# A minibinder for a helical face of a DUF357 protein

The binder covers a largely helical surface of a DUF357 domain-containing protein. A patch of leucines and alanine lies at one end, tryptophans and a serine in the middle, and a loop flanked by charged residues at the other end.

Target sequence: MKDRIPREEIEKWLVKLKAELKKTKPLSKKGEELYRNIEAYIHDTEHFMKEGDFVKAWELVSFAWGLLEAGMELEALKK

The 81-residue binder has three helices, the first making most of the contacts.

Starting binder: PSEEEKEMMKFIKLVLIYTIKQLLPIYEDMMKTYGLENDPDARKVRQLIKEALEKVKKIPPSDPEGQMKVYDDLMKAIAEN

A model of the two together, with the target as the first chain:
């Protein structure tokens, strides 16, 4: 693999995700579970950042963001 | 399938769509940071992400295995580049 995702780009989007999550309220028990899953994926992203596996961190932060966006679209979460 | 199962399948598809969508701006920022806008390998990965997004959009929520295969193939192709 010739290309690496820079730590700084993952950190930028992780900071944005954390900020958006703090503005978010779960609307149901399913929303609460989703909120905790997003937090878990944020933690996993940070783990792989420390391990230097930036490709995995990229996948995980993107998935965590995907959970947030899907949760808001289906109204499990609200800003 | 039950109404709960239909809702879960719709949720899973949306998560995949938004996940793949999010891969793209992060990768494009990397391309700009390293000056790789014209690098053929980087452009190939960017195109694979765009194609995977369109593929998942076309796969109905009732086919989660098809959606996951698109995602798994994408991540494998990225790891191999």
């Amino acid at each position: 693999m010739k290309d690496r995702i820079p730590r700084e780009e993952i950190e930028k989007w992780l900071v944005k995700l954390k900020a958006e999550l703090k503005k978010t309220k779960p609307l149901s028990k399913k929303g609460e579970e989703l909120y905790r899953n997003i937090e878990a994926y944020i933690h996993d992203t940070e783990h792989f950042m420390k391990e230097g596996d930036f490709v995995k961190a990229w996948e995980l932060v993107s998935f965590a963001w995907g959970l947030l966006e899907a949760g808001m679209e289906l109204e499990a979460l609200k800003k | 399938p039950s109404e709960e199962e239909k809702e879960m399948m719709k949720f899973i598809k949306l998560v995949l769509i938004y996940t793949i969508k999010q891969l793209l701006p992060i990768y494009e920022d990397m391309m700009k940071t390293y000056g790789l806008e014209n690098d053929p390998d980087a452009r190939k990965v960017r195109q694979l992400i765009k194609e995977a997004l369109e593929k998942v959009k076309k796969i109905p929520p009732s086919d989660p295995e098809g959606q996951m295969k698109v995602y798994d193939d994408l991540m494998k192709a990225i790891a191999e580049n």

Each mutant is compared with the reference, the best design so far. All structures and outcomes are computed predictions, not laboratory measurements.

## The central tryptophans and the binder's second helix

Which binds more strongly, the I26F/L36F mutant or the reference?

Result: The reference, by prediction. Binder Phe26 keeps isoleucine's contacts with target Trp13 and Trp58 and adds Ile5 and Glu9, but binder Gln22 and Leu23 lose target Ser62. Position 36 makes no lasting contact either way. Crowding is plausible, though neither substitution is isolated.

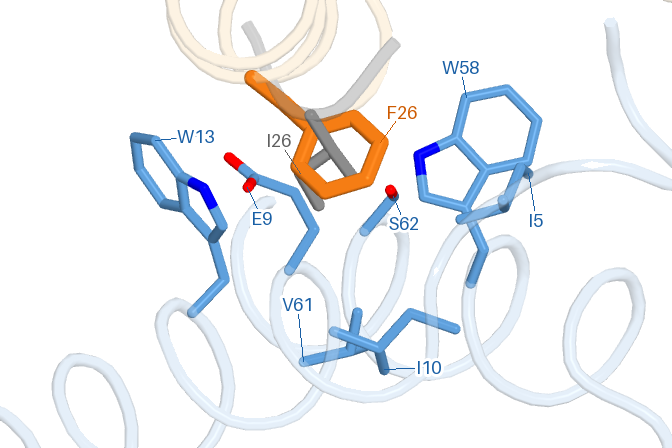
I26F, old side chain gray and new orange, with target residues including Trp13 and Trp58 in blue. Here and below, any dashes link polar atoms that lie close in one sampled model; the discussion ignores those that don't recur across predictions.

What would you expect Q22Y to do to binding?

Result: Probably strengthen it, so this mutant becomes the reference. Tyrosine keeps glutamine's contacts with target Trp13, Ser62 and Trp65, and also touches and hydrogen-bonds to Glu69. The longer aromatic side chain seems to suit this tryptophan-lined site.

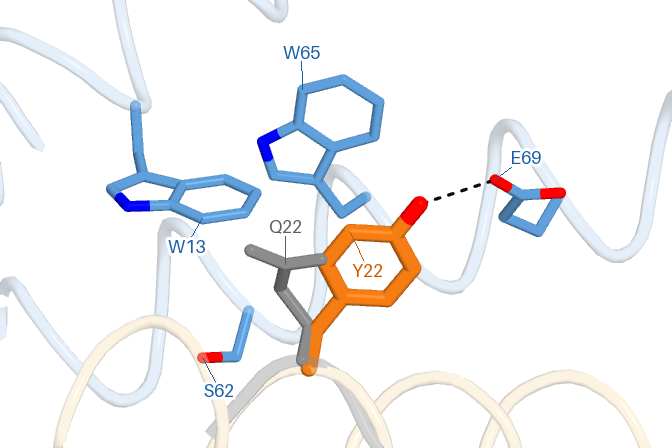
Q22Y with target Trp13, Ser62, Trp65 and Glu69.

Where does E54A belong: stronger binder, weaker binder or no change?

Result: No predicted change. Neither side chain at this second-helix position steadily touches the target. Like every neutral mutant, it is set aside.

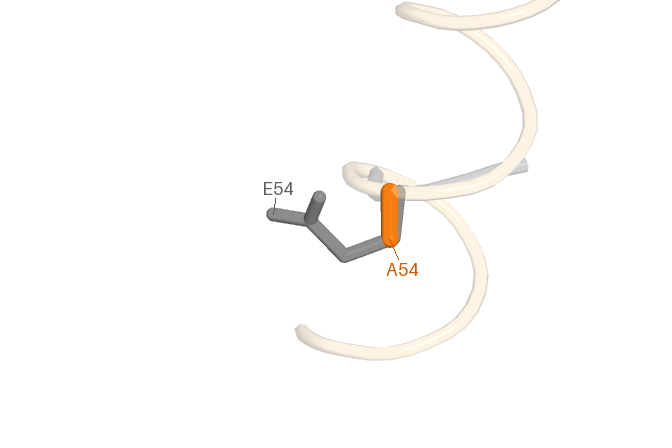
E54A, with no target residue near enough to draw.

If Y27L and D41V were the only differences, would binding stay the same?

Result: Yes, it is expected to. Leucine meets target Trp58 as tyrosine does. Valine gives up aspartate's salt bridge to target Arg4 and only grazes Met1, while binder Glu7 gains a bridge to target Lys30, possibly compensating.

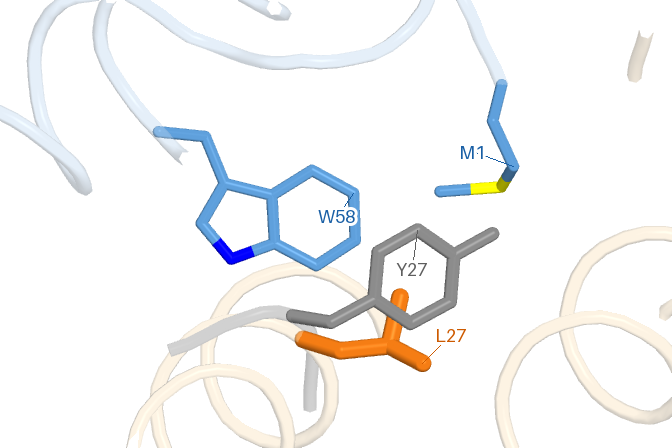
Y27L with target Met1 and Trp58.

How do E4Y and I49W together affect the bound state?

Result: The modelled complex is destabilised, and the pair is dropped. Binder position 4 only brushes target Lys30 either way. Binder Ile49 rests against target Trp58, a contact tryptophan loses. It may be too bulky, but its effect is not isolated.

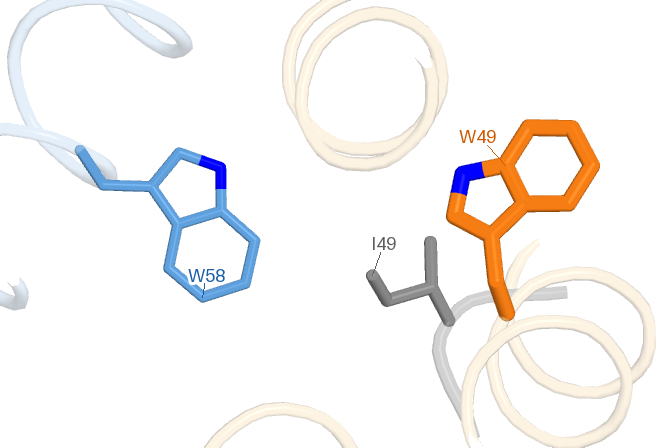
I49W with target Trp58.

## Along the binder's first helix

Does D29Y with L36I improve binding, or is it a liability?

Result: Neither; the pair is predicted to be neutral. Tyrosine lies against target Pro6 and Glu9, giving up aspartate's salt bridge to Lys12 and hydrogen bond to Trp13. Relieving repulsion from target Glu9 may offset this. Binder position 36 loses touch with target Arg4.

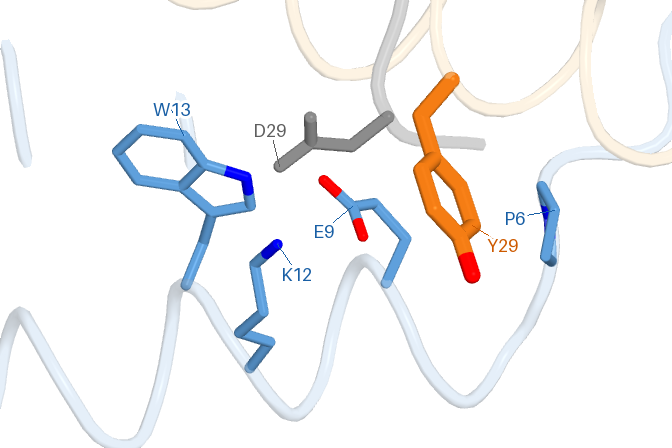
D29Y with target Pro6, Glu9, Lys12 and Trp13.

Which holds the target more tightly, L23S or the reference?

Result: The reference is computed to bind more strongly, and stays. Serine retains leucine's contact and backbone hydrogen bond with target Trp58 but loses Ser62, and salt bridges to target Arg4 disappear. A small polar side chain probably leaves the centre underfilled.

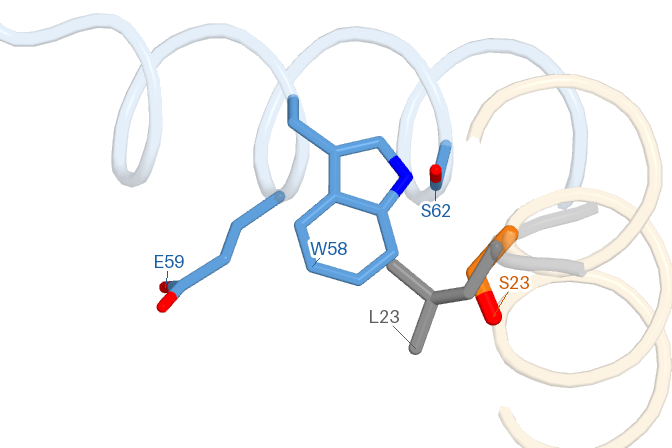
L23S with target Trp58, Glu59 and Ser62.

What, if anything, should F11W with Y34E do to binding?

Result: Probably nothing, the prediction says. Tryptophan adds target Leu67 and Gly71 to phenylalanine's Leu34, Ala70 and Leu74. Glutamate keeps target Pro6 but loses tyrosine's contacts with Arg4 and Ile5. The effects may cancel, or both may be small.

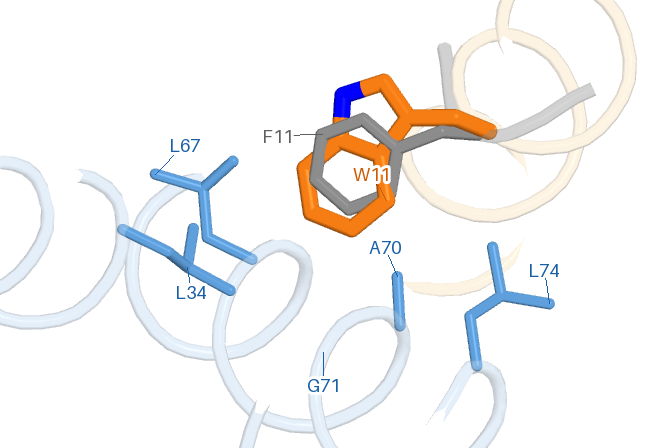
F11W with target Leu34, Leu67, Ala70, Gly71 and Leu74.

Is L14I a stronger binder, a weaker one or unchanged?

Result: Unchanged, as modelled. Both isomers touch target Ala70, Glu73 and Leu74, suggesting that this patch accepts either branching pattern.

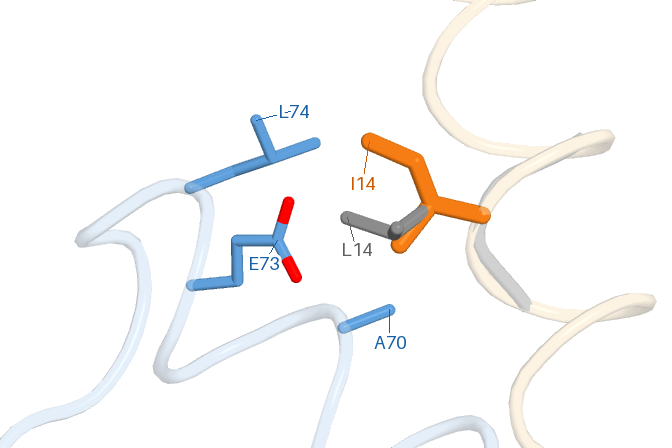
L14I with target Ala70, Glu73 and Leu74.

With Y22H as the only difference, would binding remain the same?

Result: No, it is predicted to decrease, so tyrosine stays. Histidine keeps the hydrogen bond to target Glu69 and contacts with Ser62 and Trp65, but loses Trp13. Binder Asp41 also loses its salt bridge to target Arg4. The smaller ring may cover too little in this reference.

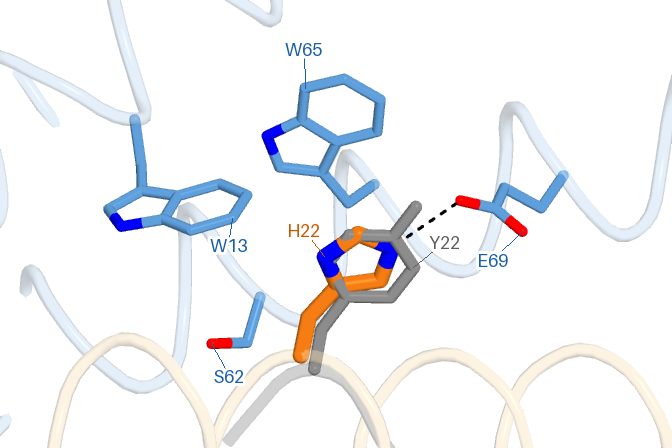
Y22H with target Trp13, Ser62, Trp65 and Glu69.

What is the impact of P25L with A42I on the bound state?

Result: It is stabilised in the prediction, and both substitutions join the reference. Leucine touches target Trp13 as proline does, while second-helix position 42 has no lasting target contact before or after. Binder Leu23 gains a backbone hydrogen bond to target Ser62, though other hydrogen bonds lapse. Removing proline may regularise the first helix, but neither substitution can take sole credit.

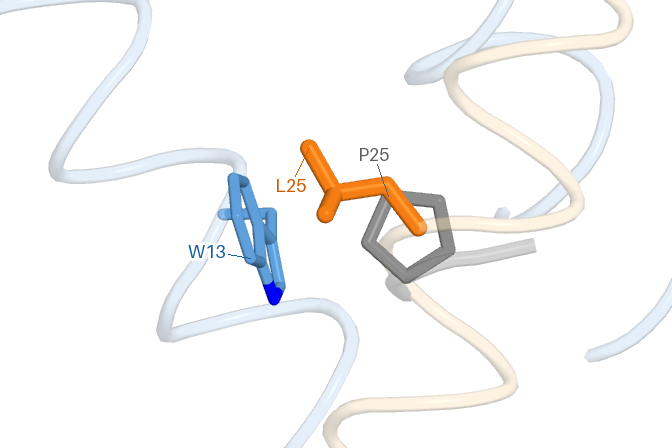
P25L with target Trp13.

## The leucine patch and the neighbouring aromatic site

Is F11L with D29E a help to binding or a liability?

Result: Neither, by computation. Of phenylalanine's target partners, leucine keeps only Leu74. Glutamate merely skims target Glu9, Lys12 and Trp13, without aspartate's salt bridge. These outlying contacts appear dispensable.

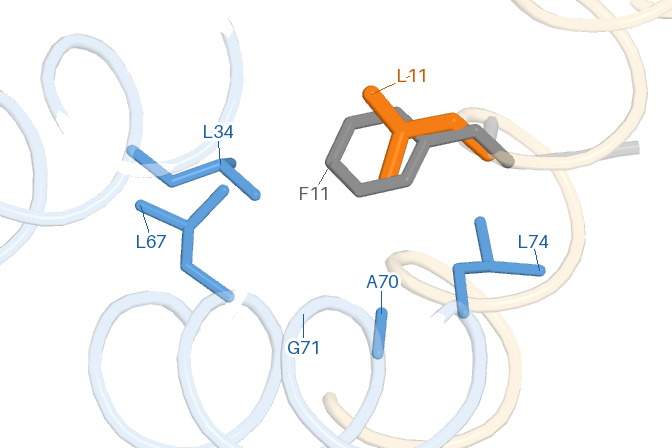
F11L with target residues including Leu34, Ala70 and Leu74.

Which ranks higher for binding, Y18F or the reference?

Result: Neither; they look equivalent as modelled. Phenylalanine loses tyrosine's contact and hydrogen bond with target Glu73 but still covers Gly66, Glu69 and Ala70. The ring, lying over small residues, probably matters more than the hydroxyl.

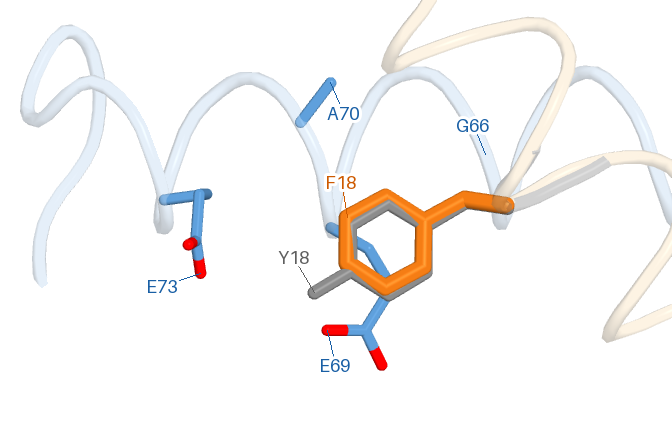
Y18F with target Gly66, Glu69, Ala70 and Glu73.

What effect on binding would you expect from Y22F?

Result: Probably none, according to the prediction. The hydrogen bond to target Glu69 goes, yet the ring still meets Trp13, Ser62, Trp65 and Glu69. That bond appears unnecessary here.

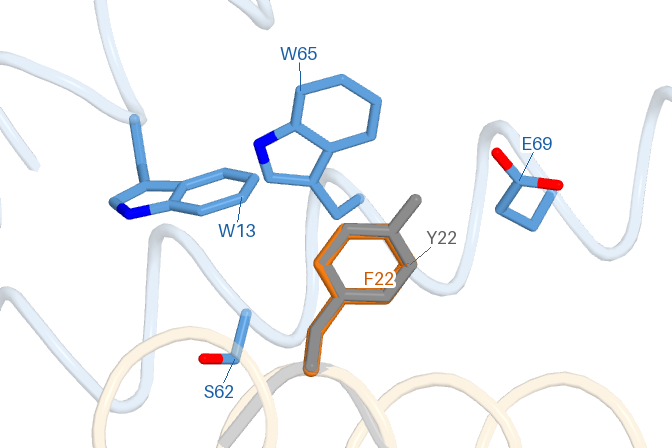
Y22F with target Trp13, Ser62, Trp65 and Glu69.

Does Y22F with I26E count as stronger, weaker or unchanged?

Result: A weaker predicted binder, so it is discarded. Glutamate trades isoleucine's nonpolar contact with target Trp58 for hydrogen bonds to Trp58 and Ser62, while binder Leu23 loses its backbone bonds to both. Binder position 22 loses target Trp13 and the Glu69 hydrogen bond. Since Y22F alone is neutral, I26E is the likely cause, perhaps because it buries a charge between tryptophans.

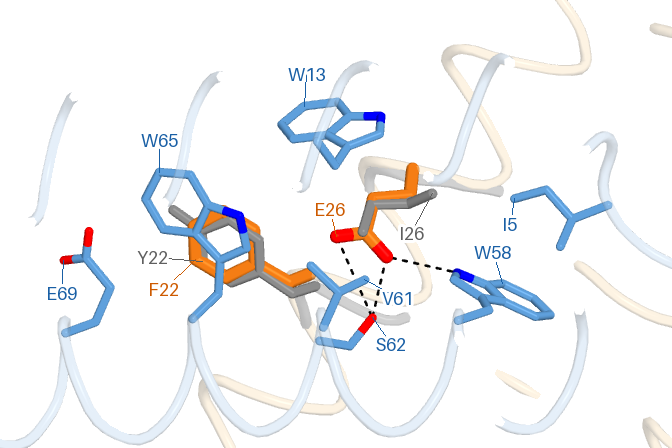
I26E and Y22F with target residues including Trp13, Trp58, Ser62 and Trp65.

If only F11R and A79L differed from the reference, would binding hold steady?

Result: Yes, it is predicted to. Arginine keeps target Leu74 but loses Leu34 and Ala70. On the third helix, leucine reaches target Val55 and makes a backbone hydrogen bond to Arg4, where alanine has no steady partner. Gain may balance loss.

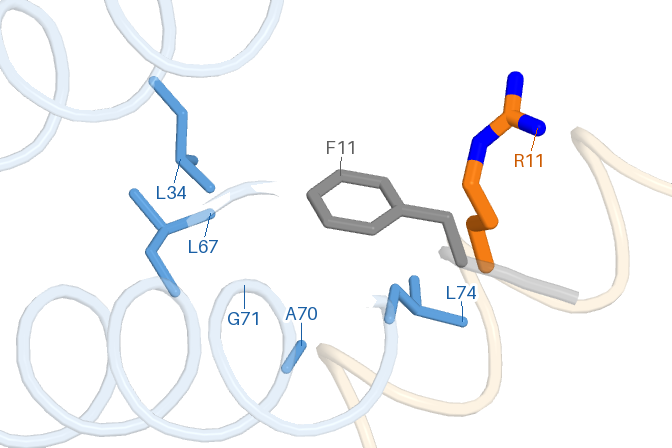
F11R with target residues including Leu34, Ala70 and Leu74.

How does Y22H affect the bound state now that the reference carries Leu25 and Ile42?

Result: The computed stability is essentially unaltered. Histidine again loses target Trp13 while keeping Ser62, Trp65 and the Glu69 hydrogen bond, so that loss alone cannot explain the earlier weakening. This reference may be more forgiving, but the contacts do not show why.

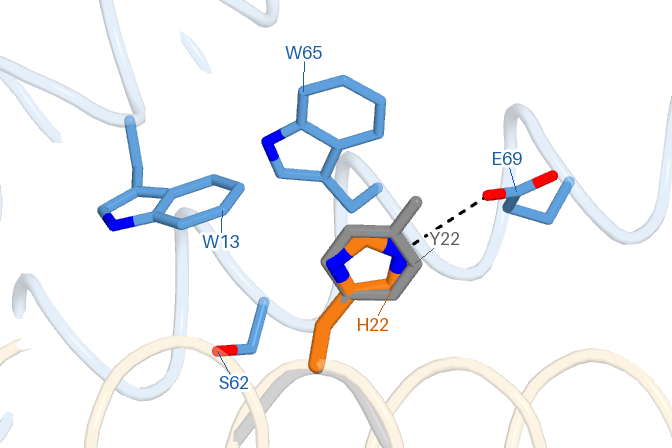
Y22H beside target Trp13, Ser62, Trp65 and Glu69.

## Around target Glu59 and Phe63

Does M75F improve binding or hinder it?

Result: Neither; it is modelled as neutral. On the third helix, phenylalanine leans against target Glu59 just as methionine does, and finds no new partner.

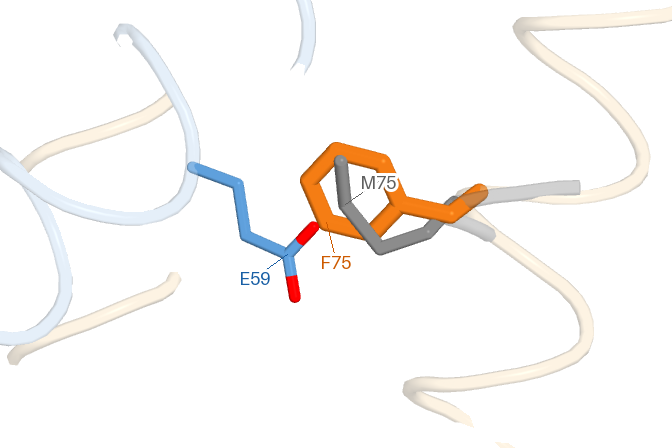
M75F with target Glu59.

Between T19S and the reference, which binds more strongly?

Result: Their predicted binding looks equivalent. Lacking threonine's methyl group, serine keeps target Phe63 but loses Ser62, and binder Tyr71 parts from target Glu59. The contacts do not explain why these losses are tolerated.

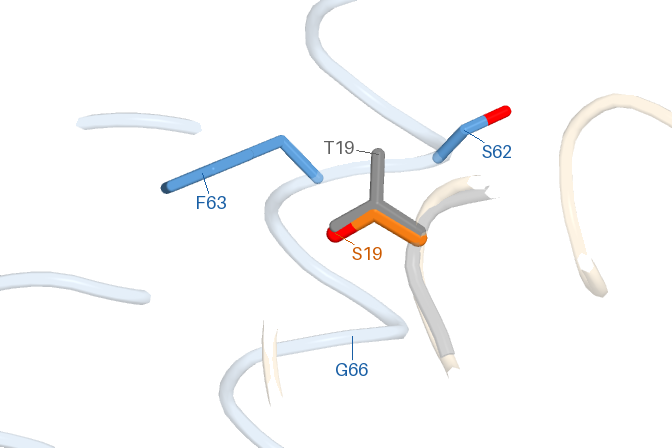
T19S with target Ser62, Phe63 and Gly66.

## The whole interface

The best design carries Q22Y, P25L and A42I. It is predicted to bind far better than the starting binder, with a confidently modelled interface.

Final binder: PSEEEKEMMKFIKLVLIYTIKYLLLIYEDMMKTYGLENDPDIRKVRQLIKEALEKVKKIPPSDPEGQMKVYDDLMKAIAEN

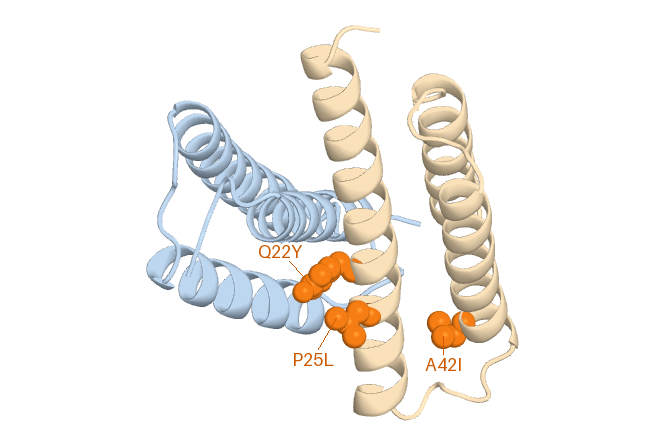
The final complex, with the target pale blue, the binder pale orange and the side chains that differ from the start as orange spheres.

The predictions favor a helix that lays nonpolar side chains across target Trp13, Trp58, Ser62 and Trp65. Binder position 22 suits an aromatic ring reaching from target Trp13 to Glu69: tyrosine serves, phenylalanine matches it in the final design, and histidine is less dependable. Binder Leu23, Ile26 and Ile49 supply aliphatic contacts around target Trp58, and binder Leu25 and Ile42 are favored as a pair.

Toward the leucine patch, binder position 18 accepts tyrosine or phenylalanine, and position 14 leucine or isoleucine. Positions 11 and 29 tolerate varied chemistry in the combinations tried.

The substitutions to avoid cluster near the centre: serine at binder position 23, glutamate at 26 and, less certainly, large aromatics at 26 or 49. Overall, the predictions favor a close nonpolar fit among the target's tryptophans over extra contacts at the edges.